# Tuning a minibinder against serine acetyltransferase

The starting design is a 67-residue, three-helix minibinder modelled against serine acetyltransferase from Staphylococcus xylosus. All structures and binding outcomes here are computer predictions, with nothing measured in the lab.

Target sequence: MFKFLKRIKDDVNMVFEQDPAARTTLEVITSYAGVHAVWSHLIAHELYKKKKYVLARLISQVTRFFTGIEIHPGAQIGRRLFIDHGMGVVIGETCRIGDNVTIYQGVTLGGTGKERGKRHPDIGDNVLIAAGAKVLGNITINANVNIGANSVVLNSVPSYSTVVGIPGHIVKQDGRRIGKTFDHRNLPDPIYEQLKELEKQLEKTRNGEIQDDYII

Starting binder: HMSPEEIQLLGNAEIIRAALKFIQNGGPPDRPTAEVFAELLRRIAASGSRFSKLAREALELLEERAQ

Backbone model:
Amino acid sequence: MFKFLKRIKDDVNMVFEQDPAARTTLEVITSYAGVHAVWSHLIAHELYKKKKYVLARLISQVTRFFTGIEIHPGAQIGRRLFIDHGMGVVIGETCRIGDNVTIYQGVTLGGTGKERGKRHPDIGDNVLIAAGAKVLGNITINANVNIGANSVVLNSVPSYSTVVGIPGHIVKQDGRRIGKTFDHRNLPDPIYEQLKELEKQLEKTRNGEIQDDYII
Amino acid sequence: HMSPEEIQLLGNAEIIRAALKFIQNGGPPDRPTAEVFAELLRRIAASGSRFSKLAREALELLEERAQ
């Protein structure tokens, strides 16, 4: 059937809607690396579903070479994904991306470990992820969220929110500005406690590598 | 109520914790995510804050395990 051709038409129309510099269909087909990466990914993803993993990854890597955009063949991508500028975008294996998402250059949708199964973000419909933002882990960015440039998002975000910062925090929700709040009611000296806990975690992480196979 | 500096320090702690969990879970050969954490840890290490030493140590461990 011609669902690939229908997808191409839909994506070309999406580029005209999103980029006022786009003038002709031929220009979009030949010169927009973001749509090239997505179209190539559709092929790689079909091969991935057929368990042709080496071939799927080869296609993804060739695409990365020509576009600067790395989409793992396992990623599930909805309709009308607009990758603008695109250089340095990375989309991980277990990502699920909804419809009408916009991703700018340098964005990473990354995992937080080698655990099998779902370890990358889910991105809802109508999400915008501005340049250089990092969205990491098995978290959900719900529909109609805006993620500010260079933000680092480590926690799930409810619908209709704007997130900025490192680490990311909600500054706007449902059109209303949100002041920063932290619940201080049950916290002792939080900086000192965090330092102590992180020192302990660091030593456990360092010693875990040393202790696993060779201490006794 | 917390000062803006204290809020930033708690944010730095959250980043270091996530990086250490990433390392603990055997993540560092995943280069795209490892590079993100490496850059974040470098910024914290250079900050001169109470977390700078921890960030440097976490970064060293991350880079060691990424190879």

The binder spans two surfaces. Helix 3 and one side of helix 1 lie along a target helix running from P190 to R206, where binder residues I16, L20, F51 and L54 cover a greasy stripe made of the target's I191, L195, L198 and L202. Helix 2 rests on target strands at V90, T108, K134, L136 and V152. The stretch joining binder helices 1 and 2 meets the target loop from G111 to K114.

Every substitution is in the binder, and residues numbered 90 or higher belong to the target. Each mutant is built on the running best, initially the starting design, and compared with it.

1. Q: What does H1->N do, given that H1 has no lasting contact with the target? A: Predicted binding is greatly reduced. N1 finds no partner either. The binder's I7 and L10 gain contact with target H184, while E14, I15 and R17 lose their respective contacts with P167, I166 and L198. Helix 1 may have shifted, but nothing at position 1 explains so large a drop.

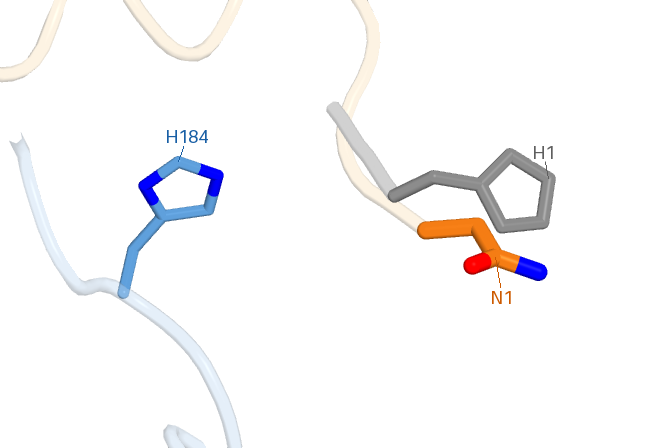
The H1->N site near target H184, with the old side chain in gray, the new one in orange and the target in blue. Here and below, any dashes link polar atoms that lie close in one sampled model; the discussion ignores those that don't recur across predictions.

2. Q: K21 in helix 1 grazes target Q201, and G26 in the next loop grazes K114. How do K21->H and G26->Y fare together? A: The mutant probably ranks worse and is set aside. H21 brushes Q201 and Q211, and Y26 brushes G113. New contacts appear elsewhere, but L54 leaves L198, L61 leaves T205 and E14 loses its hydrogen bond to N155. The two rings seem to add little of their own.

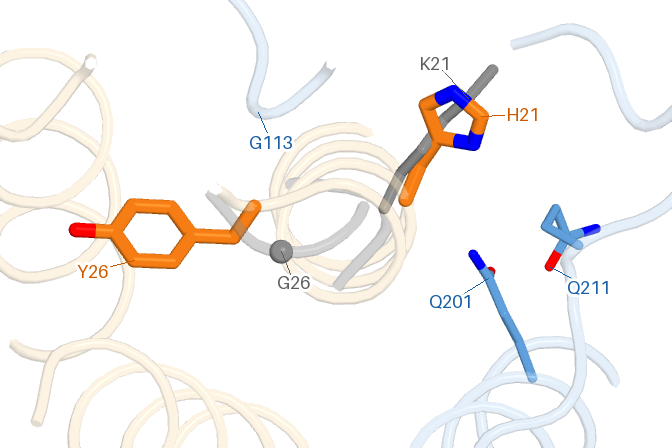
K21->H and G26->Y, shown with target G113, Q201 and Q211.

3. Q: What about K21->A with L54->A? K21 only skims Q201, while L54 in helix 3 sits against target L195, L198 and E199. A: Predicted binding is reduced. A21 lightly touches T112, and A54 just reaches L198 and L202. Alanine is probably too short to cover the hydrophobic stripe as leucine does, though the change at position 21 may contribute.

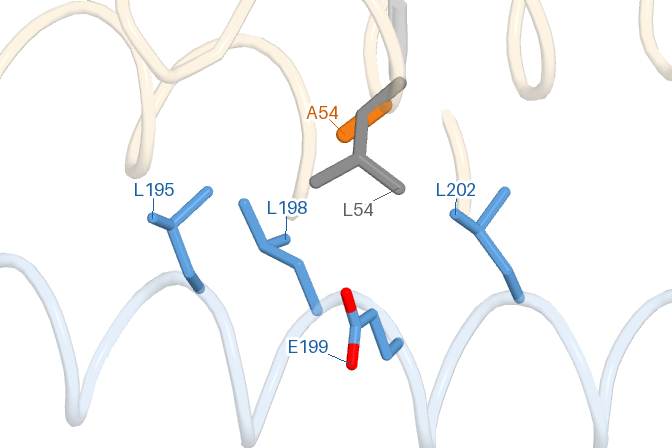
L54->A, shown with target L195, L198, E199 and L202.

4. Q: V36 in helix 2 rests on target T108 and K134, and L54 on L195, L198 and E199. What follows from V36->A with L54->E? A: This mutant ranks far worse. It cannot be placed reliably on the target, so its contacts are unknown. Shrinking a side chain on the strands and putting a charge among leucines could weaken both surfaces at once.

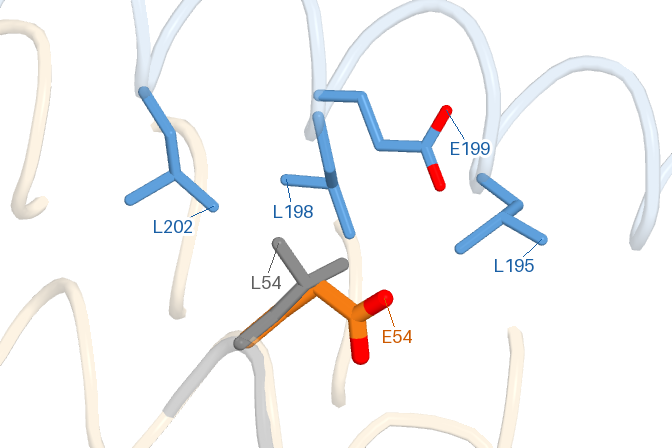
L54->E, shown with target L195, L198, E199 and L202.

5. Q: I7 in helix 1 contacts target K180 and F182, and P32 in helix 2 contacts V90. What happens with I7->R and P32->L? A: Predicted binding is essentially unchanged, and the starting design stays. L32 keeps the V90 contact, while R7 only brushes H169 and T181. The binder's first two residues gain hydrogen bonds to T181, perhaps offsetting losses such as the contact between F37 and L136.

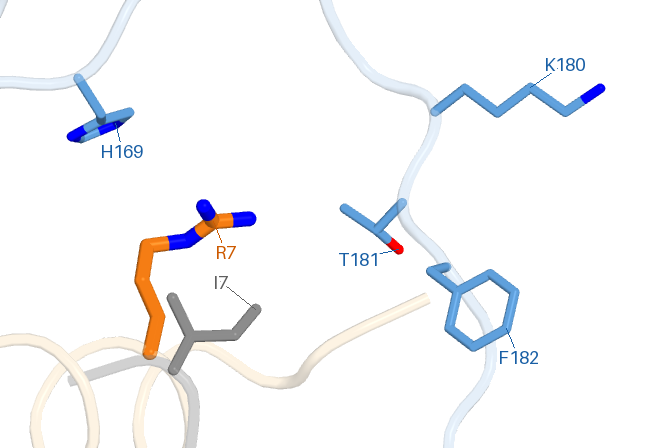
I7->R, shown with target H169, K180, T181 and F182.

6. Q: In helix 1, N12 has no regular partner and Q24 just reaches target Q201 and T205. Where do N12->D and Q24->R leave the design? A: Predicted binding is improved, and this mutant becomes the running best. R24 hydrogen-bonds to Q201 and T205 and lies against the latter, while D12 stays off the interface. Binder L20 also gains T205, and D30 bonds to the backbone of G111. Arginine's reach and hydrogen-bond donors plausibly suit this polar end of the target helix, though neither substitution is tested alone.

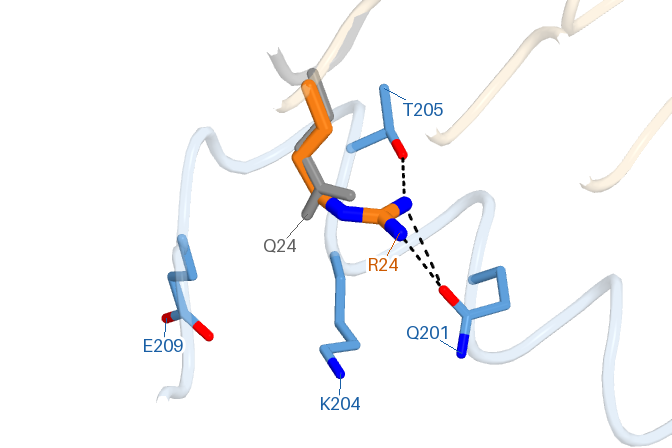
Q24->R, shown with target Q201, K204, T205 and E209.

7. Q: L9 in helix 1 leans on target I191, and the loop residue P29 on K114. What is the effect of L9->E with P29->D? A: Predicted binding is sharply reduced, and no trustworthy bound arrangement emerges. Glutamate is likely a poor partner for the nonpolar I191, and removing proline may loosen the loop. Either could account for the result.

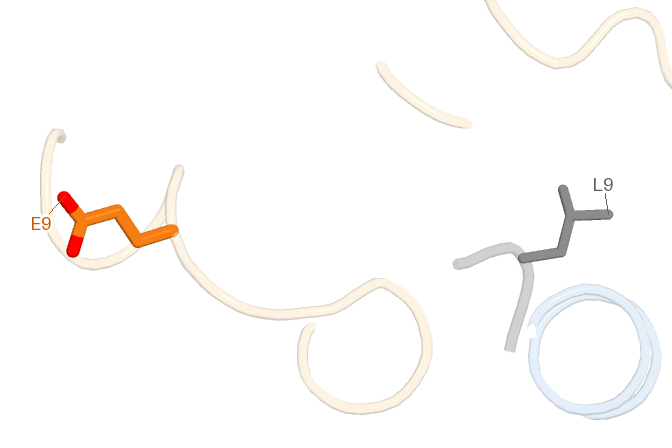
L9->E, with the earlier binder overlaid on the mutant's pose.

8. Q: M2, at the binder's N-terminus, now touches target H184, and L61 in helix 3 lies against T205 and R206. Do M2->S and L61->Y change the ranking? A: It is about unchanged, so neither is kept. S2 hydrogen-bonds to H184, and Y61 contacts L202 and R206 and hydrogen-bonds to the latter. Meanwhile, D30 loses its bond to G111 and L10 leaves P190, so gains and losses may cancel.

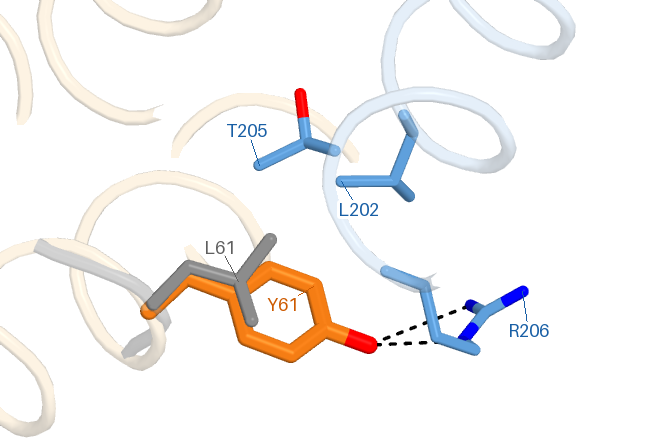
L61->Y, shown with target L202, T205 and R206.

9. Q: G27, in the loop after helix 1, has a glancing contact with target G113. How does G27->D do? A: It ranks slightly better and joins the running best. D27 only brushes target E115, while I15 loses contact with I166 and A18 with L154. These contacts do not explain the small gain.

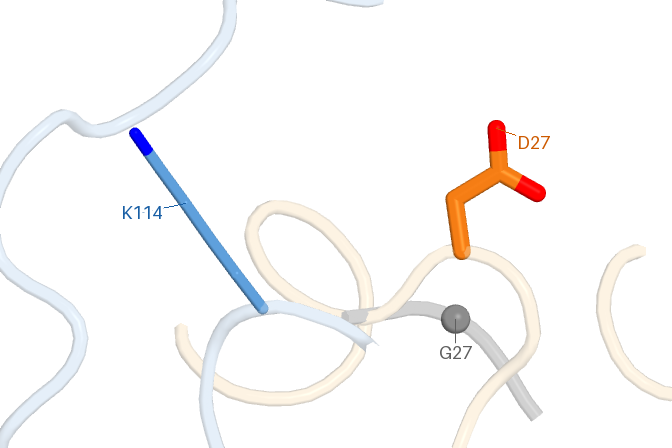
G27->D, shown with target K114.

10. Q: R17 in helix 1 hydrogen-bonds to target Q194, while T33 in helix 2 bonds to the G111 backbone and touches L136. What comes of R17->N with T33->M? A: The mutant ranks far worse, with no dependable placement on the target. Asparagine may be too short to reach Q194, and methionine trades threonine's hydroxyl for extra bulk beside the target loop. Their effects cannot be separated here.

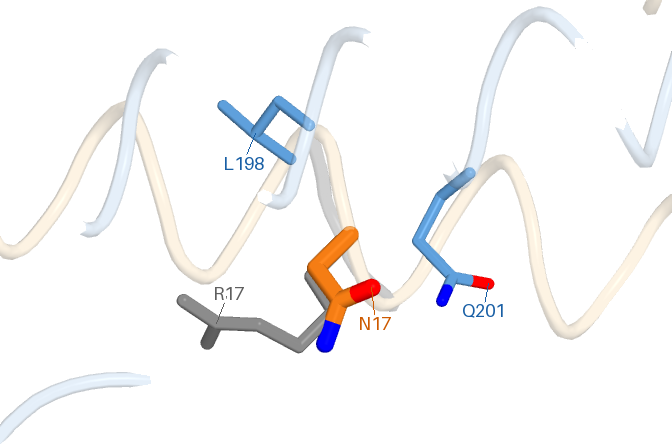
R17->N, shown with target L198 and Q201 and with the earlier binder overlaid on the mutant's pose.

11. Q: At opposite ends of helix 1, I7 now contacts target K180 and N25 contacts G113. What do I7->E and N25->D bring? A: Predicted binding is slightly improved, and both are carried forward. E7 only grazes K180. D25 stays against G113 and makes a backbone-to-backbone hydrogen bond with K114, as N25 does in the starting design. Acidic side chains may suit the neighborhood of these two lysines, although neither forms a salt bridge and their separate contributions are unknown.

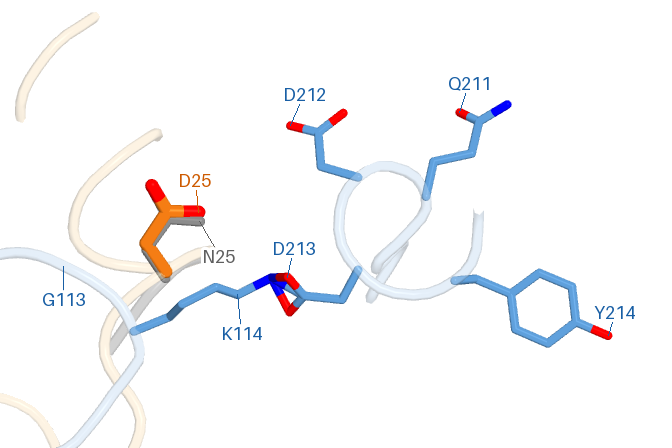
N25->D, shown with target G113, K114 and Q211 through Y214.

12. Q: The loop residue D30 sits against target G111 and hydrogen-bonds to its backbone and to H120. What does one extra methylene, D30->E, do? A: Predicted binding is reduced. E30 keeps both bonds and adds contact with G113 and H120, but D25 comes away from G113 and V36 from T108. The longer side chain may hold its partners at the cost of displacing its neighbors, which suggests that length matters here even when charge is conserved.

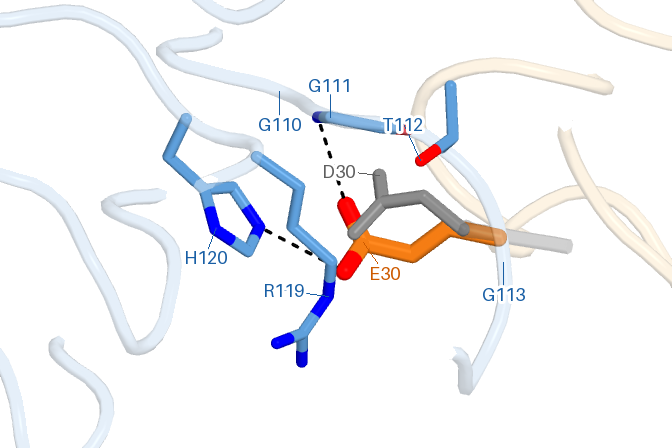
D30->E, shown with target G110 through G113, R119 and H120.

13. Q: A58 in helix 3 is just within reach of target L202. How does A58->L compare? A: It ranks about the same and is not kept. Leucine still only skims L202. Elsewhere, R17 trades its hydrogen bond to Q194 for contact with L198, and E14 loses its bond to N155. Position 58 seems too peripheral for extra hydrophobic bulk to pay off.

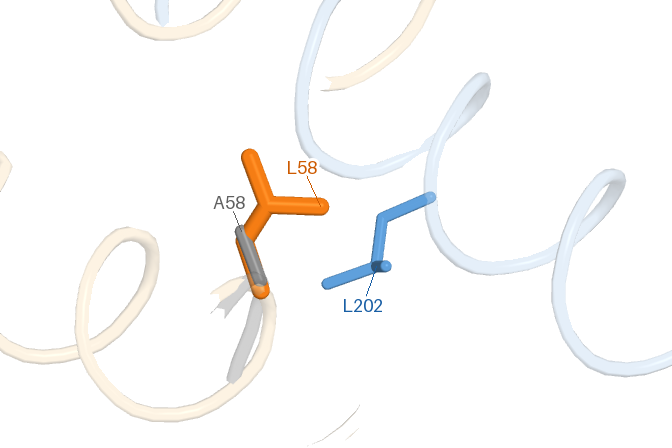
A58->L, shown with target L202.

14. Q: L54 still lies against target L195, L198 and E199. What happens with L54->V alone? A: Predicted binding is roughly unchanged, and leucine stays. V54 settles against L198 and L202, so it still covers part of the stripe. Together with the alanine and glutamate mutants, each of which carries a second substitution, this suggests that the site favors a hydrophobic side chain of at least valine's size.

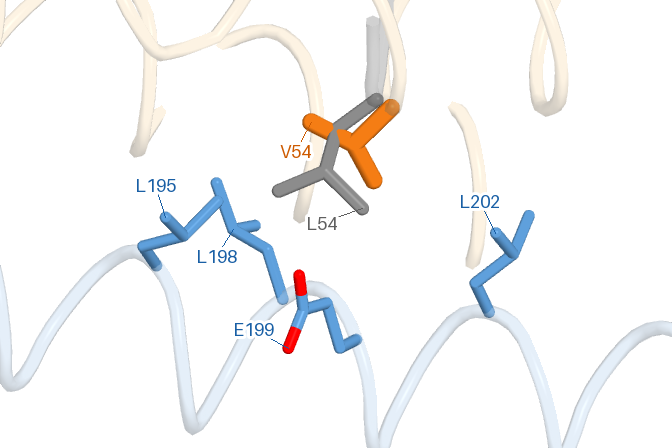
L54->V, shown with target L195, L198, E199 and L202.

15. Q: T33 bonds to the target's G111 backbone and touches G111 and L136, while E57 in helix 3 contacts L202 and forms a salt bridge with R206. How do T33->I and E57->D fare? A: Predicted binding is greatly reduced. D57 retains both interactions, but I33 keeps only a touch on G111, losing the hydrogen bond and L136. Binder F22 and D25 also lose contacts with the target loop. The missing hydroxyl is a likely cause and fits the methionine mutant too, though position 33 is never changed alone.

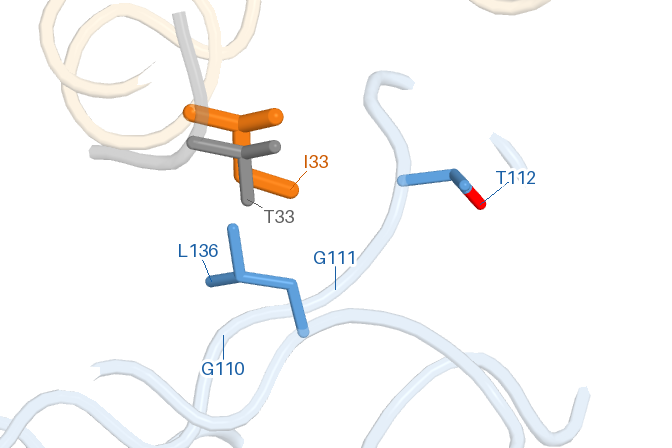
T33->I, shown with target G110, G111, T112 and L136.

The overall best is mutant 11, which carries I7->E, N12->D, Q24->R, N25->D and G27->D. It ranks far better than the starting design, and its interface is predicted with confidence.

Final binder: HMSPEEEQLLGDAEIIRAALKFIRDGDPPDRPTAEVFAELLRRIAASGSRFSKLAREALELLEERAQ

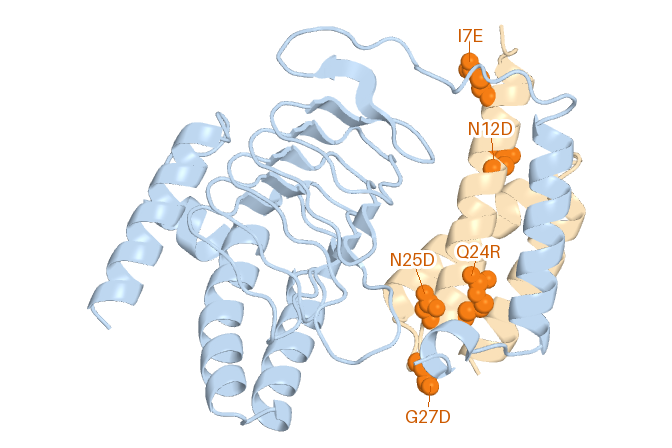
The whole final complex, with the target in pale blue, the binder in pale orange and the side chains that differ from the start as orange spheres.

What does this target want from a binder? Along the target helix, the predictions favor hydrophobic cover from binder L9, L10, I16, L20, F51 and L54, with valine also tolerated at 54. Long, charged side chains line the edges: R17 bonds to target Q194, R24 bonds to Q201 and T205, and R50 and E57 form salt bridges with D189 and R206. On the target strands, binder P32, V36, F37 and L40 supply a second nonpolar patch. Several of these positions, including F51, are never varied, so their roles rest on modelled contacts alone.

At the target's glycine-rich loop, the predictions favor short polar side chains: threonine at binder position 33 and aspartate at 30 for the G111 backbone, with D30 also reaching H120. Mutants with aspartate at 25 or 27 rank slightly better.

The predictions argue against lengthening D30 and, less directly, against replacing T33 with a hydrophobic residue, putting acids at 9 or 54, or trimming 36 or 54 to alanine. Replacing H1, R17 or P29 also calls for caution. Extra contacts alone do not ensure better predicted binding, so each is best weighed against what the rest of the interface gives up.